Side-chain replacements in a minibinder against a bacterial peptidase

An aspartate in a loop of the target, a bacterial peptidase, stood out in a site rich in acidic residues because it met the starting binder backbone to backbone. That binder was a helical miniprotein of 65 residues. All structures and effects on binding described here came from computational prediction, and none was measured in a laboratory.

Target sequence: MNDNNNKQIEDAEAQTWQWLDKAVIGLNLCPFAKKPRANNQIKLVISQADNSNDLTNDLLAELDFLTNTPAEQTDTTVIVIPNFLTDFTDYLHVLDVADMLIDQMGYRGTFQLASFHPNYQFDGTEPNDAENLTNTAPFPMLHLIREDSMEKVLTKYPDPESIPVNNIKTVESLSEEQMGEIYSFKRSGKP

Starting binder: MLTFEEAAELRRKMSREELNDFARYAKRLAKEKGVKLQIPKGAPVERLTRYEVFLLYRAVAKLER

Predicted structure:
């Protein structure tokens, strides 16, 4: 058994839970994450893949798990990718392949992917623009979302169009102290 | 105004080609009007989540007024 590999997995898991609690939930960037987090319905998978083929196997296994598991038990899965895809362009290519696999396997309409990355960049922004923080994470991720779960929440949300606008306002208003506490993994703005 | 439920239904009915055509139209209209769309840099628009497609529908509806 490789103790360094287990330490890496534990560290990635801890960093991801901290980011989820402090950024995603703590800044209300995803208003729908609080309930599944409190109910232990979020599955966090630290992928050991260092290439696209091994990651594909992880993705297919986790899609199969969600298919055979009720949302009450596991509502959503976050596949964390600590061992490769540090380049955002490479990550986007993998994300595109992952989405095509969802189509090919007949999962379109059942599952969708959301994206998070340490160097996340929205179109039309500069790399260091604060609005990119809404999707900035400590590792590249594949977030597997049940379309039915998302639809139920958003259908009842009074103004779902406002969520990204409010998220941008929130991250743009962060003090340097908040940035250092919440986004310590982000190189921009670190001492 | 289009609700999220209505947009999600439209997305479920759209072929990949139709979604691509809508996304290209939305990008062209946003560029003409000088408006940014919240999509990842360099990503194919047809790979957007159901929520992101909803945001595009809403943006297009506002820009076409």
């Amino acid at each position: 058994m490789n103790d360094n590999n287990n330490k890496q997995i534990e560290d990635a898991e801890a960093q991801t839970w901290q980011w989820l609690d402090k950024a995603v939930i703590g800044l209300n960037l995803c208003p729908f994450a609080k309930k599944p987090r409190a109910n232990n319905q979020i599955k966090l998978v630290i992928s050991q893949a260092d290439n696209s083929n091994d990651l594909t196997n992880d993705l297919l296994a986790e899609l199969d798990f969600l298919t055979n598991t009720p949302a009450e038990q596991t509502d959503t899965t976050v596949i964390v990718i600590p061992n490769f895809l540090t380049d955002f362009t490479d990550y986007l290519h993998v994300l595109d392949v992952a989405d095509m696999l969802i189509d090919q396997m007949g999962y379109r309409g059942t599952f969708q992917l959301a994206s998070f990355h340490p160097n996340y960049q929205f179109d039309g922004t500069e790399p260091n623009d604060a609005e990119n923080l809404t999707n900035t994470a400590p590792f590249p991720m594949l977030h597997l979302i049940r379309e039915d779960s998302m639809e139920k929440v958003l259908t009842k949300y009074p103004d779902p169009e406002s969520i990204p606008v409010n998220n941008i306002k929130t991250v743009e208003s962060l003090s340097e102290e908040q940035m250092g506490e919440i986004y310590s993994f982000k190189r921009s703005g670190k001492p | 105004m289009l609700t999220f439920e209505e947009a999600a239904e439209l997305r479920r009915k759209m072929s990949r080609e139709e979604l691509n055509d809508f996304a290209r139209y939305a990008k062209r209209l946003a560029k003409e009007k000088g408006v940014k769309l919240q999509i990842p840099k360099g990503a194919p628009v047809e790979r957007l989540t159901r929520y992101e497609v909803f945001l595009l529908y809403r943006a297009v509806a506002k820009l076409e007024r």

The aspartate was target D123. Throughout, positions up to 65 are the binder's and higher ones are the target's.

The first trial made E5→V + R58→E. In the binder's first helix, E5 lay against target T155 and near the like charge of E151; in the third, R58 formed a salt bridge with E161. After these replacements, the binder was predicted to hold the target about as tightly as the starting design, which remained the running best. V5 only grazed T155, and E58 still rested on E161, suggesting that the salt bridge was dispensable.

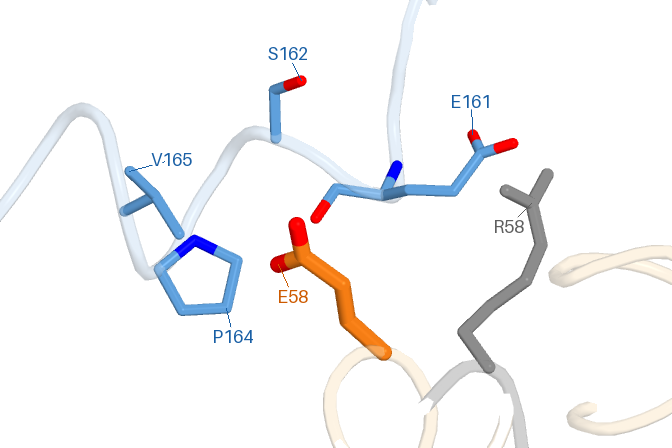
Binder R58→E, with the old side chain in gray, the new one in orange, and target E161, S162, P164 and V165 in blue. Only one of the repeated predictions is pictured each time, with dashes for its possible hydrogen bonds; the text follows the consensus of the predictions, so the two can differ.

L37→A shortened a residue in the binder's long loop that had only brushed target D123. Introducing it left the predicted affinity about the same, and it was not kept. A37 made no lasting contact, so the leucine probably contributed little to the interface.

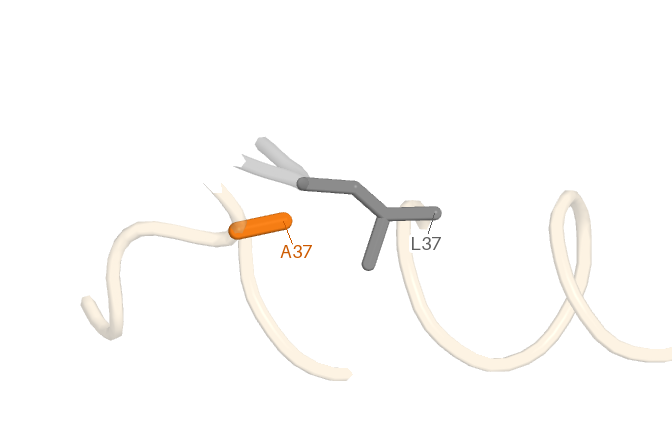
Binder L37→A, with no target residue near enough to be drawn.

L37→R + K62→E changed the same leucine along with a third-helix lysine that paired with target E161. With both in place, the modelled target was engaged about as well as by the running best, which stood. R37 merely brushed D123 and E62 had no steady partner, so this salt bridge also appeared expendable.

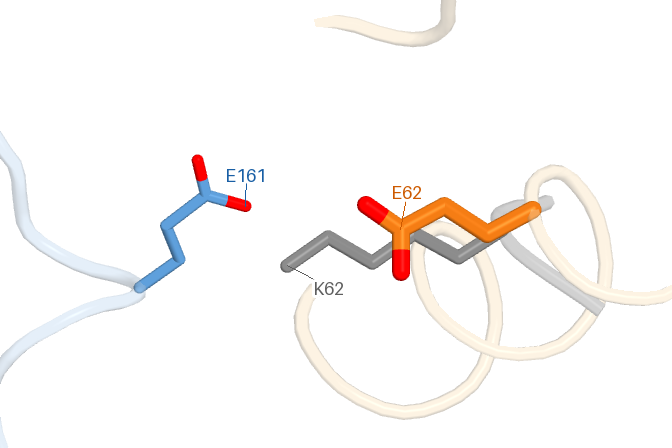
Binder K62→E beside target E161.

E5→I + L37→K + K41→M altered the positions near target E151 and D123, as well as loop residue K41, which lay against Q121 and shared a backbone hydrogen bond with it. The predicted result was a loss of binding, and the set was dropped. The binder could not be placed reliably, leaving the cause unresolved.

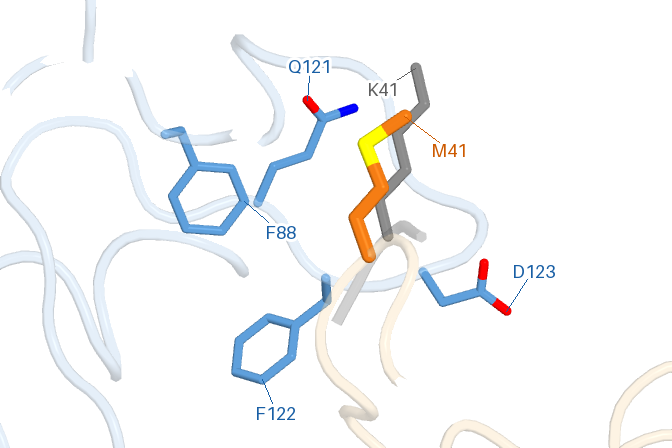
Binder K41→M with target F88, Q121, F122 and D123.

Next came F4→L + Y51→I + R58→T. First-helix F4 rested on target E151 and L154, third-helix Y51 touched L154 and hydrogen-bonded to the P160 backbone, and R58 paired with E161. Computed binding held roughly steady, and the running best was retained. The variant's pose was uncertain, however, so this was weak evidence that the aromatic rings could be spared.

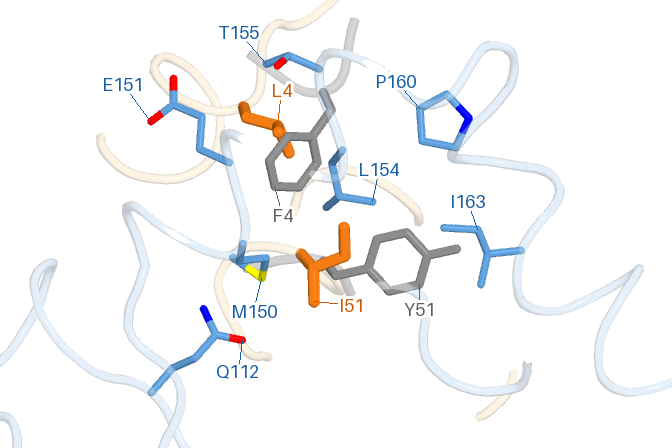
Binder Y51→I and F4→L with target residues including M150, E151, L154 and P160.

I39→V + E46→R fell in the long loop, where I39 made the backbone hydrogen bond to target D123 and E46 scarcely reached D99. After these replacements, the binder was predicted to hold the target more tightly, and it became the running best. V39 kept the bond and R46 lightly touched D96 and D99, while binder M14 gained a backbone hydrogen bond to R108 and K41 settled against D123. A positive charge plausibly suited the nearby aspartates, although neither replacement was tested alone.

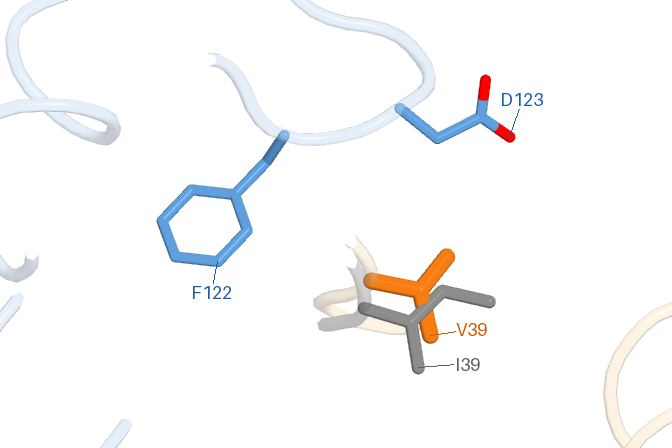
Binder I39→V with target F122 and D123.

R16→H replaced a second-helix arginine that now skimmed target D99, M100, D103 and R108. Introducing histidine roughly preserved the predicted affinity, and it was not adopted. H16 lay against R108 while binder M14 lost its bond to that residue, changes that may have offset each other.

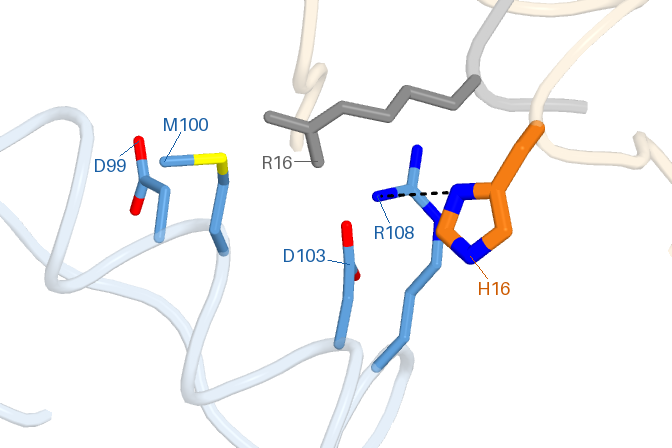
Binder R16→H with target D99, M100, D103 and R108.

F4→Q + P40→E removed the ring on target E151 and L154, together with a loop proline nestled against F88, L92 and Y120. With these in place, the target was predicted to be engaged worse than by the running best, which was retained. No dependable pose emerged. Polar side chains may have suited these largely hydrophobic contacts poorly, but their effects could not be separated.

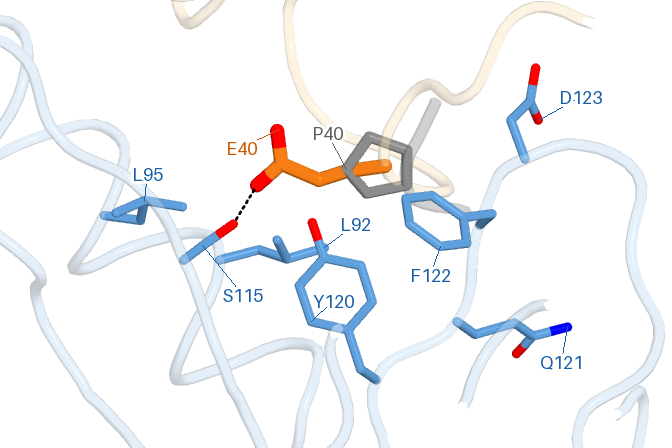
Binder P40→E with target residues including L92, L95, Y120 and F122.

R11→E + K41→E + R58→E reversed three charges. First-helix R11 had paired with target E147 near the like charge of R108, K41 had contacted Q121 and D123, and R58 had paired with E161. The predicted result was essentially unchanged binding, and the set was not kept. E11 formed a salt bridge with R108, perhaps compensating for the looser contacts of E41 and the repulsion between E58 and E161.

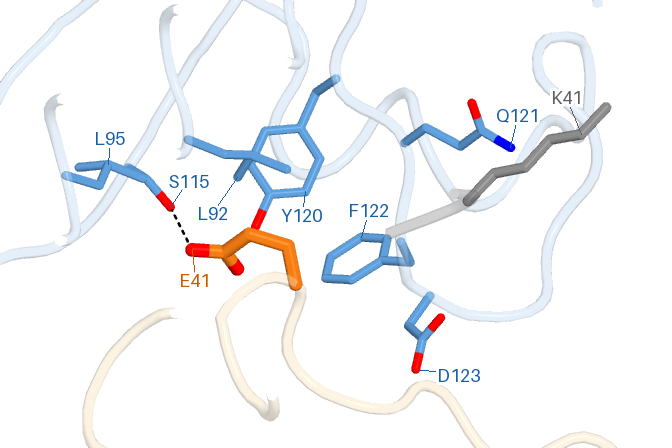
Binder K41→E, with the old binder laid onto the new pose, near target L92, Q121, F122 and D123.

R11→Y + V39→I replaced the arginine paired with target E147 and restored the original residue opposite D123. Modelled binding stayed about level, leaving the running best in place. Y11 only grazed R108 and E147, implying that this pose depended little on the arginine. I39 kept the backbone bond, which either branched side chain could evidently support.

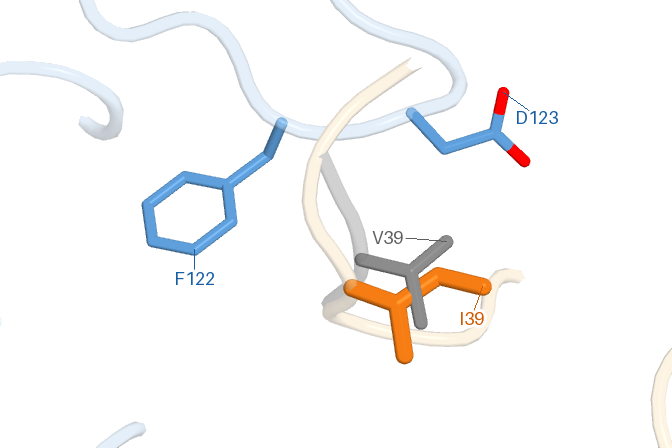
Binder V39→I with target F122 and D123.

E5→K reversed the charge of the first-helix glutamate resting on target T155. After this replacement, the binder was predicted to hold the target far more tightly, and it became the running best. K5 itself scarcely reached E151, but the pose shifted: binder F4 met E147, K36 met I168, and R11 left the like charge of R108 and paired with D99. Since valine here had brought no gain alongside R58→E, the positive charge may have favored the new placement on the acidic surface.

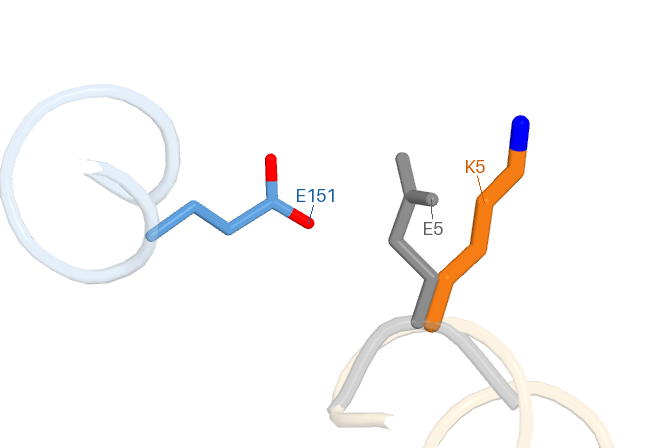
Binder E5→K, with the old binder laid onto the new pose, beside target E151.

K27→E + R47→K + R50→M followed. Second-helix K27 paired with target D123, loop residue R47 made a backbone hydrogen bond to D96, and third-helix R50 paired with E147. Introducing the set lowered predicted affinity sharply, and it was discarded. E27 lost contact, K47 lay on D99, and M50 touched E147 and M150 with a backbone bond to Q112. The pose moved and separated binder R11 from D99, possibly because there was less positive charge facing the target's acids.

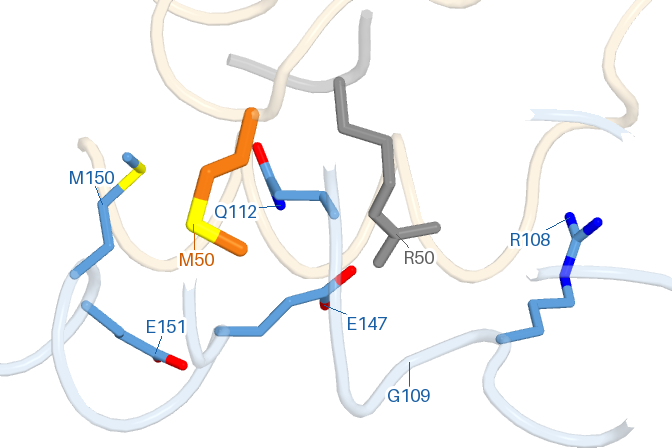
Binder R50→M with target residues including Q112, E147, M150 and E151.

R11→Y was then tried alone, with the arginine now paired to target D99. With tyrosine in place, predicted engagement was far worse than for the running best, so arginine stayed. Y11 lay on G109 in a shifted pose, with binder F4 parted from E147 and K36 from I168 and E172. Given the earlier tolerance of tyrosine and glutamate, R11 seemed to anchor specifically the pose reached after E5→K.

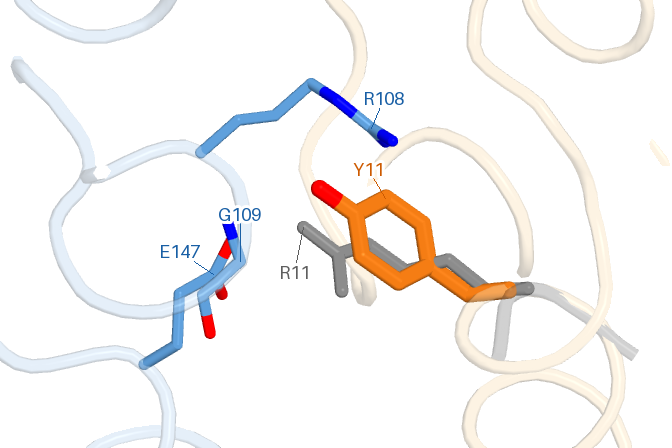
Binder R11→Y, with the old binder laid onto the new pose, near target R108, G109 and E147.

E52→Q neutralized a third-helix glutamate in marginal contact with target S115 and Y120. The predicted result was a large loss of binding, and glutamate was retained. Q52 had no steady partner, and binder V39, K41 and R46 lost packing against D123, L92 and D96, respectively. The glutamate may have helped organize the loop, but its own target contacts did not explain so large an effect.

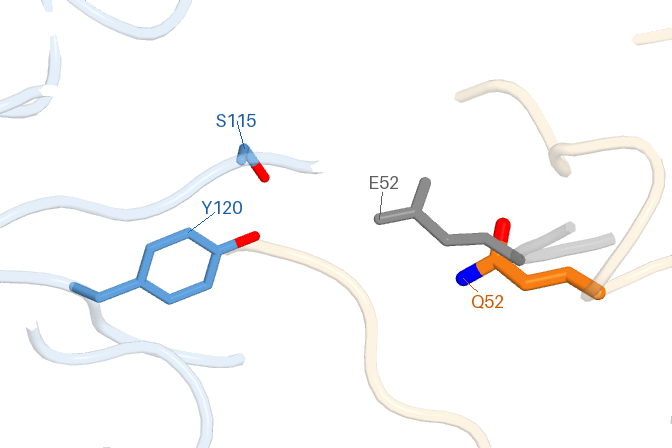
Binder E52→Q with target S115 and Y120.

V45→L + R47→N + R50→N changed a loop valine lying on target L92 and H93, and the arginines at D96 and E147. Computed binding held about steady, and the running best stood. L45 kept the L92 contact, N47 brushed D96 and D99, and N50 hydrogen-bonded to E147. A neutral polar partner for E147 thus appeared able to stand in for a charged one.

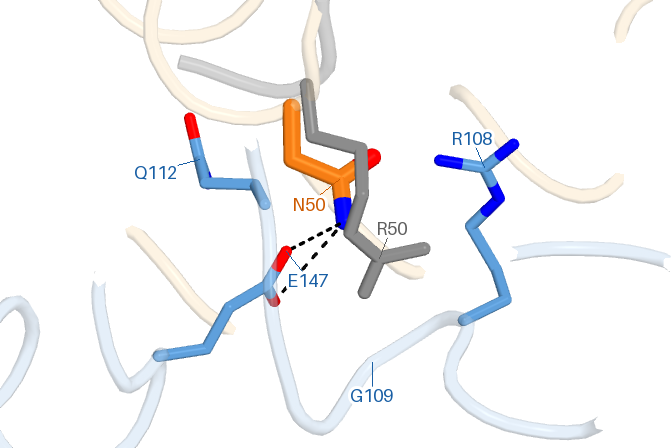
Binder R50→N with target R108, G109, Q112 and E147.

In Q38→H + R46→N + R58→Y, the loop glutamine had lain against target F122, P164 and I168 while hydrogen-bonding to T134 and the E131 backbone. R46 had touched L95 and D96, and R58 had contacted P158, P160 and E161. After these replacements, the binder was predicted to hold the target far more loosely, and they were dropped. No trustworthy pose remained. Disruption of the glutamine's close fit was a plausible cause, though the lost arginines could also have mattered.

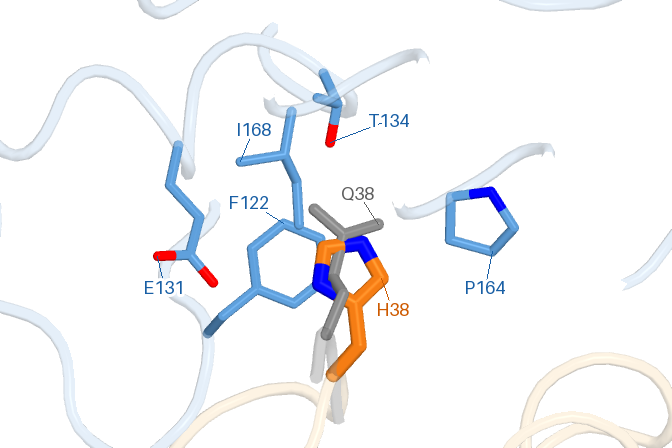
Binder Q38→H with target F122, E131, T134, P164 and I168.

F4→L + R50→F + E52→W replaced the ring on target E147, E151 and L154, the arginine paired with E147, and the glutamate near S115 and Y120. Introducing them greatly lowered predicted affinity, and none was kept. In a shifted pose, L4 retained only L154, F50 lay on M150, E151 and L154, and W52 met F122. Losing E52 might have sufficed, judging by E52→Q, but position 50 had also given up its polar contact with E147.

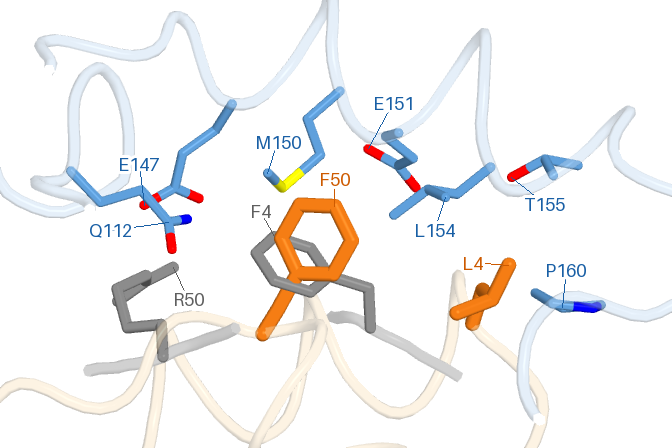
Binder R50→F and F4→L with target residues including Q112, E147, M150, E151 and L154.

L2→I + F4→Y + V45→L involved a leucine near the N-terminus with no steady contact, the ring on target E147, E151 and L154, and the valine on L92 and H93. With these in place, the target was predicted to be engaged better, and the variant became the running best. Y4 kept the ring's contacts, reached M150, and hydrogen-bonded to Q112 and E147. I2 remained free, L45 touched L92, and binder R47 gained salt bridges with D99 and D103. The tyrosine hydroxyl offered a likely explanation, although it was not tested alone.

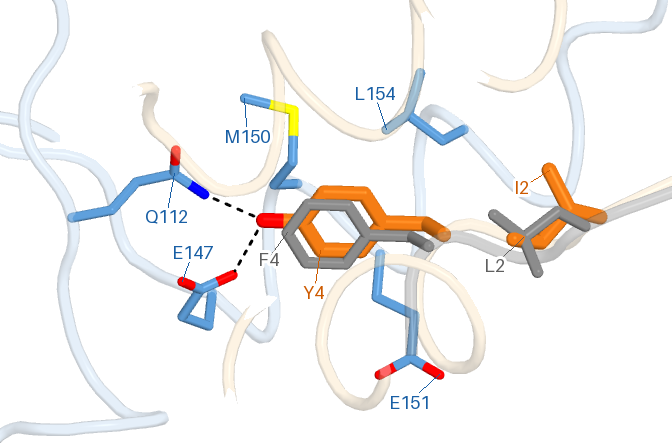
Binder F4→Y and L2→I with target Q112, E147, M150, E151 and L154.

This design was the best overall. It carried L2→I + F4→Y + E5→K + I39→V + V45→L + E46→R and was predicted to bind far better than the start, with a confidently modelled interface.

Final binder: MITYKEAAELRRKMSREELNDFARYAKRLAKEKGVKLQVPKGAPLRRLTRYEVFLLYRAVAKLER

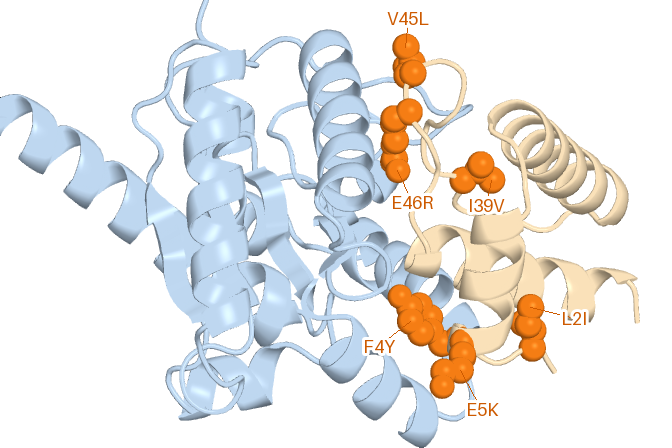
The whole final complex, with the target in pale blue, the binder in pale orange, and side chains that differ from the start as orange spheres.

Taken together, the predictions favored positive side chains at particular target acids, most clearly binder K5 near E151 and R11 at D99. The final model also paired K27 with D123, K36 with E131 and E172, and R47 with D99 and D103, whereas the salt bridges of R58 and K62 had seemed optional in the earlier pose. Aromatic binder residues Y4, Y51 and F54 covered the hydrophobic patch of M150, L154 and P160, with Y4 also supplying hydrogen bonds. In the loop, the favored design had a glutamine at 38 reaching T134, a branched residue at 39 bonded to the D123 backbone, and an aliphatic residue at 45 on L92.

The predictions also favored keeping glutamate at binder position 52 and a hydrogen-bond donor at 50 facing target E147. They argued most directly against neutralizing E52 or exchanging R11 for tyrosine once it had paired with D99. Hydrophobic residues at 50, acids at 27 or 40, glutamine at 4 and histidine at 38 also appeared in designs with poorer predicted binding, though always in the company of other replacements.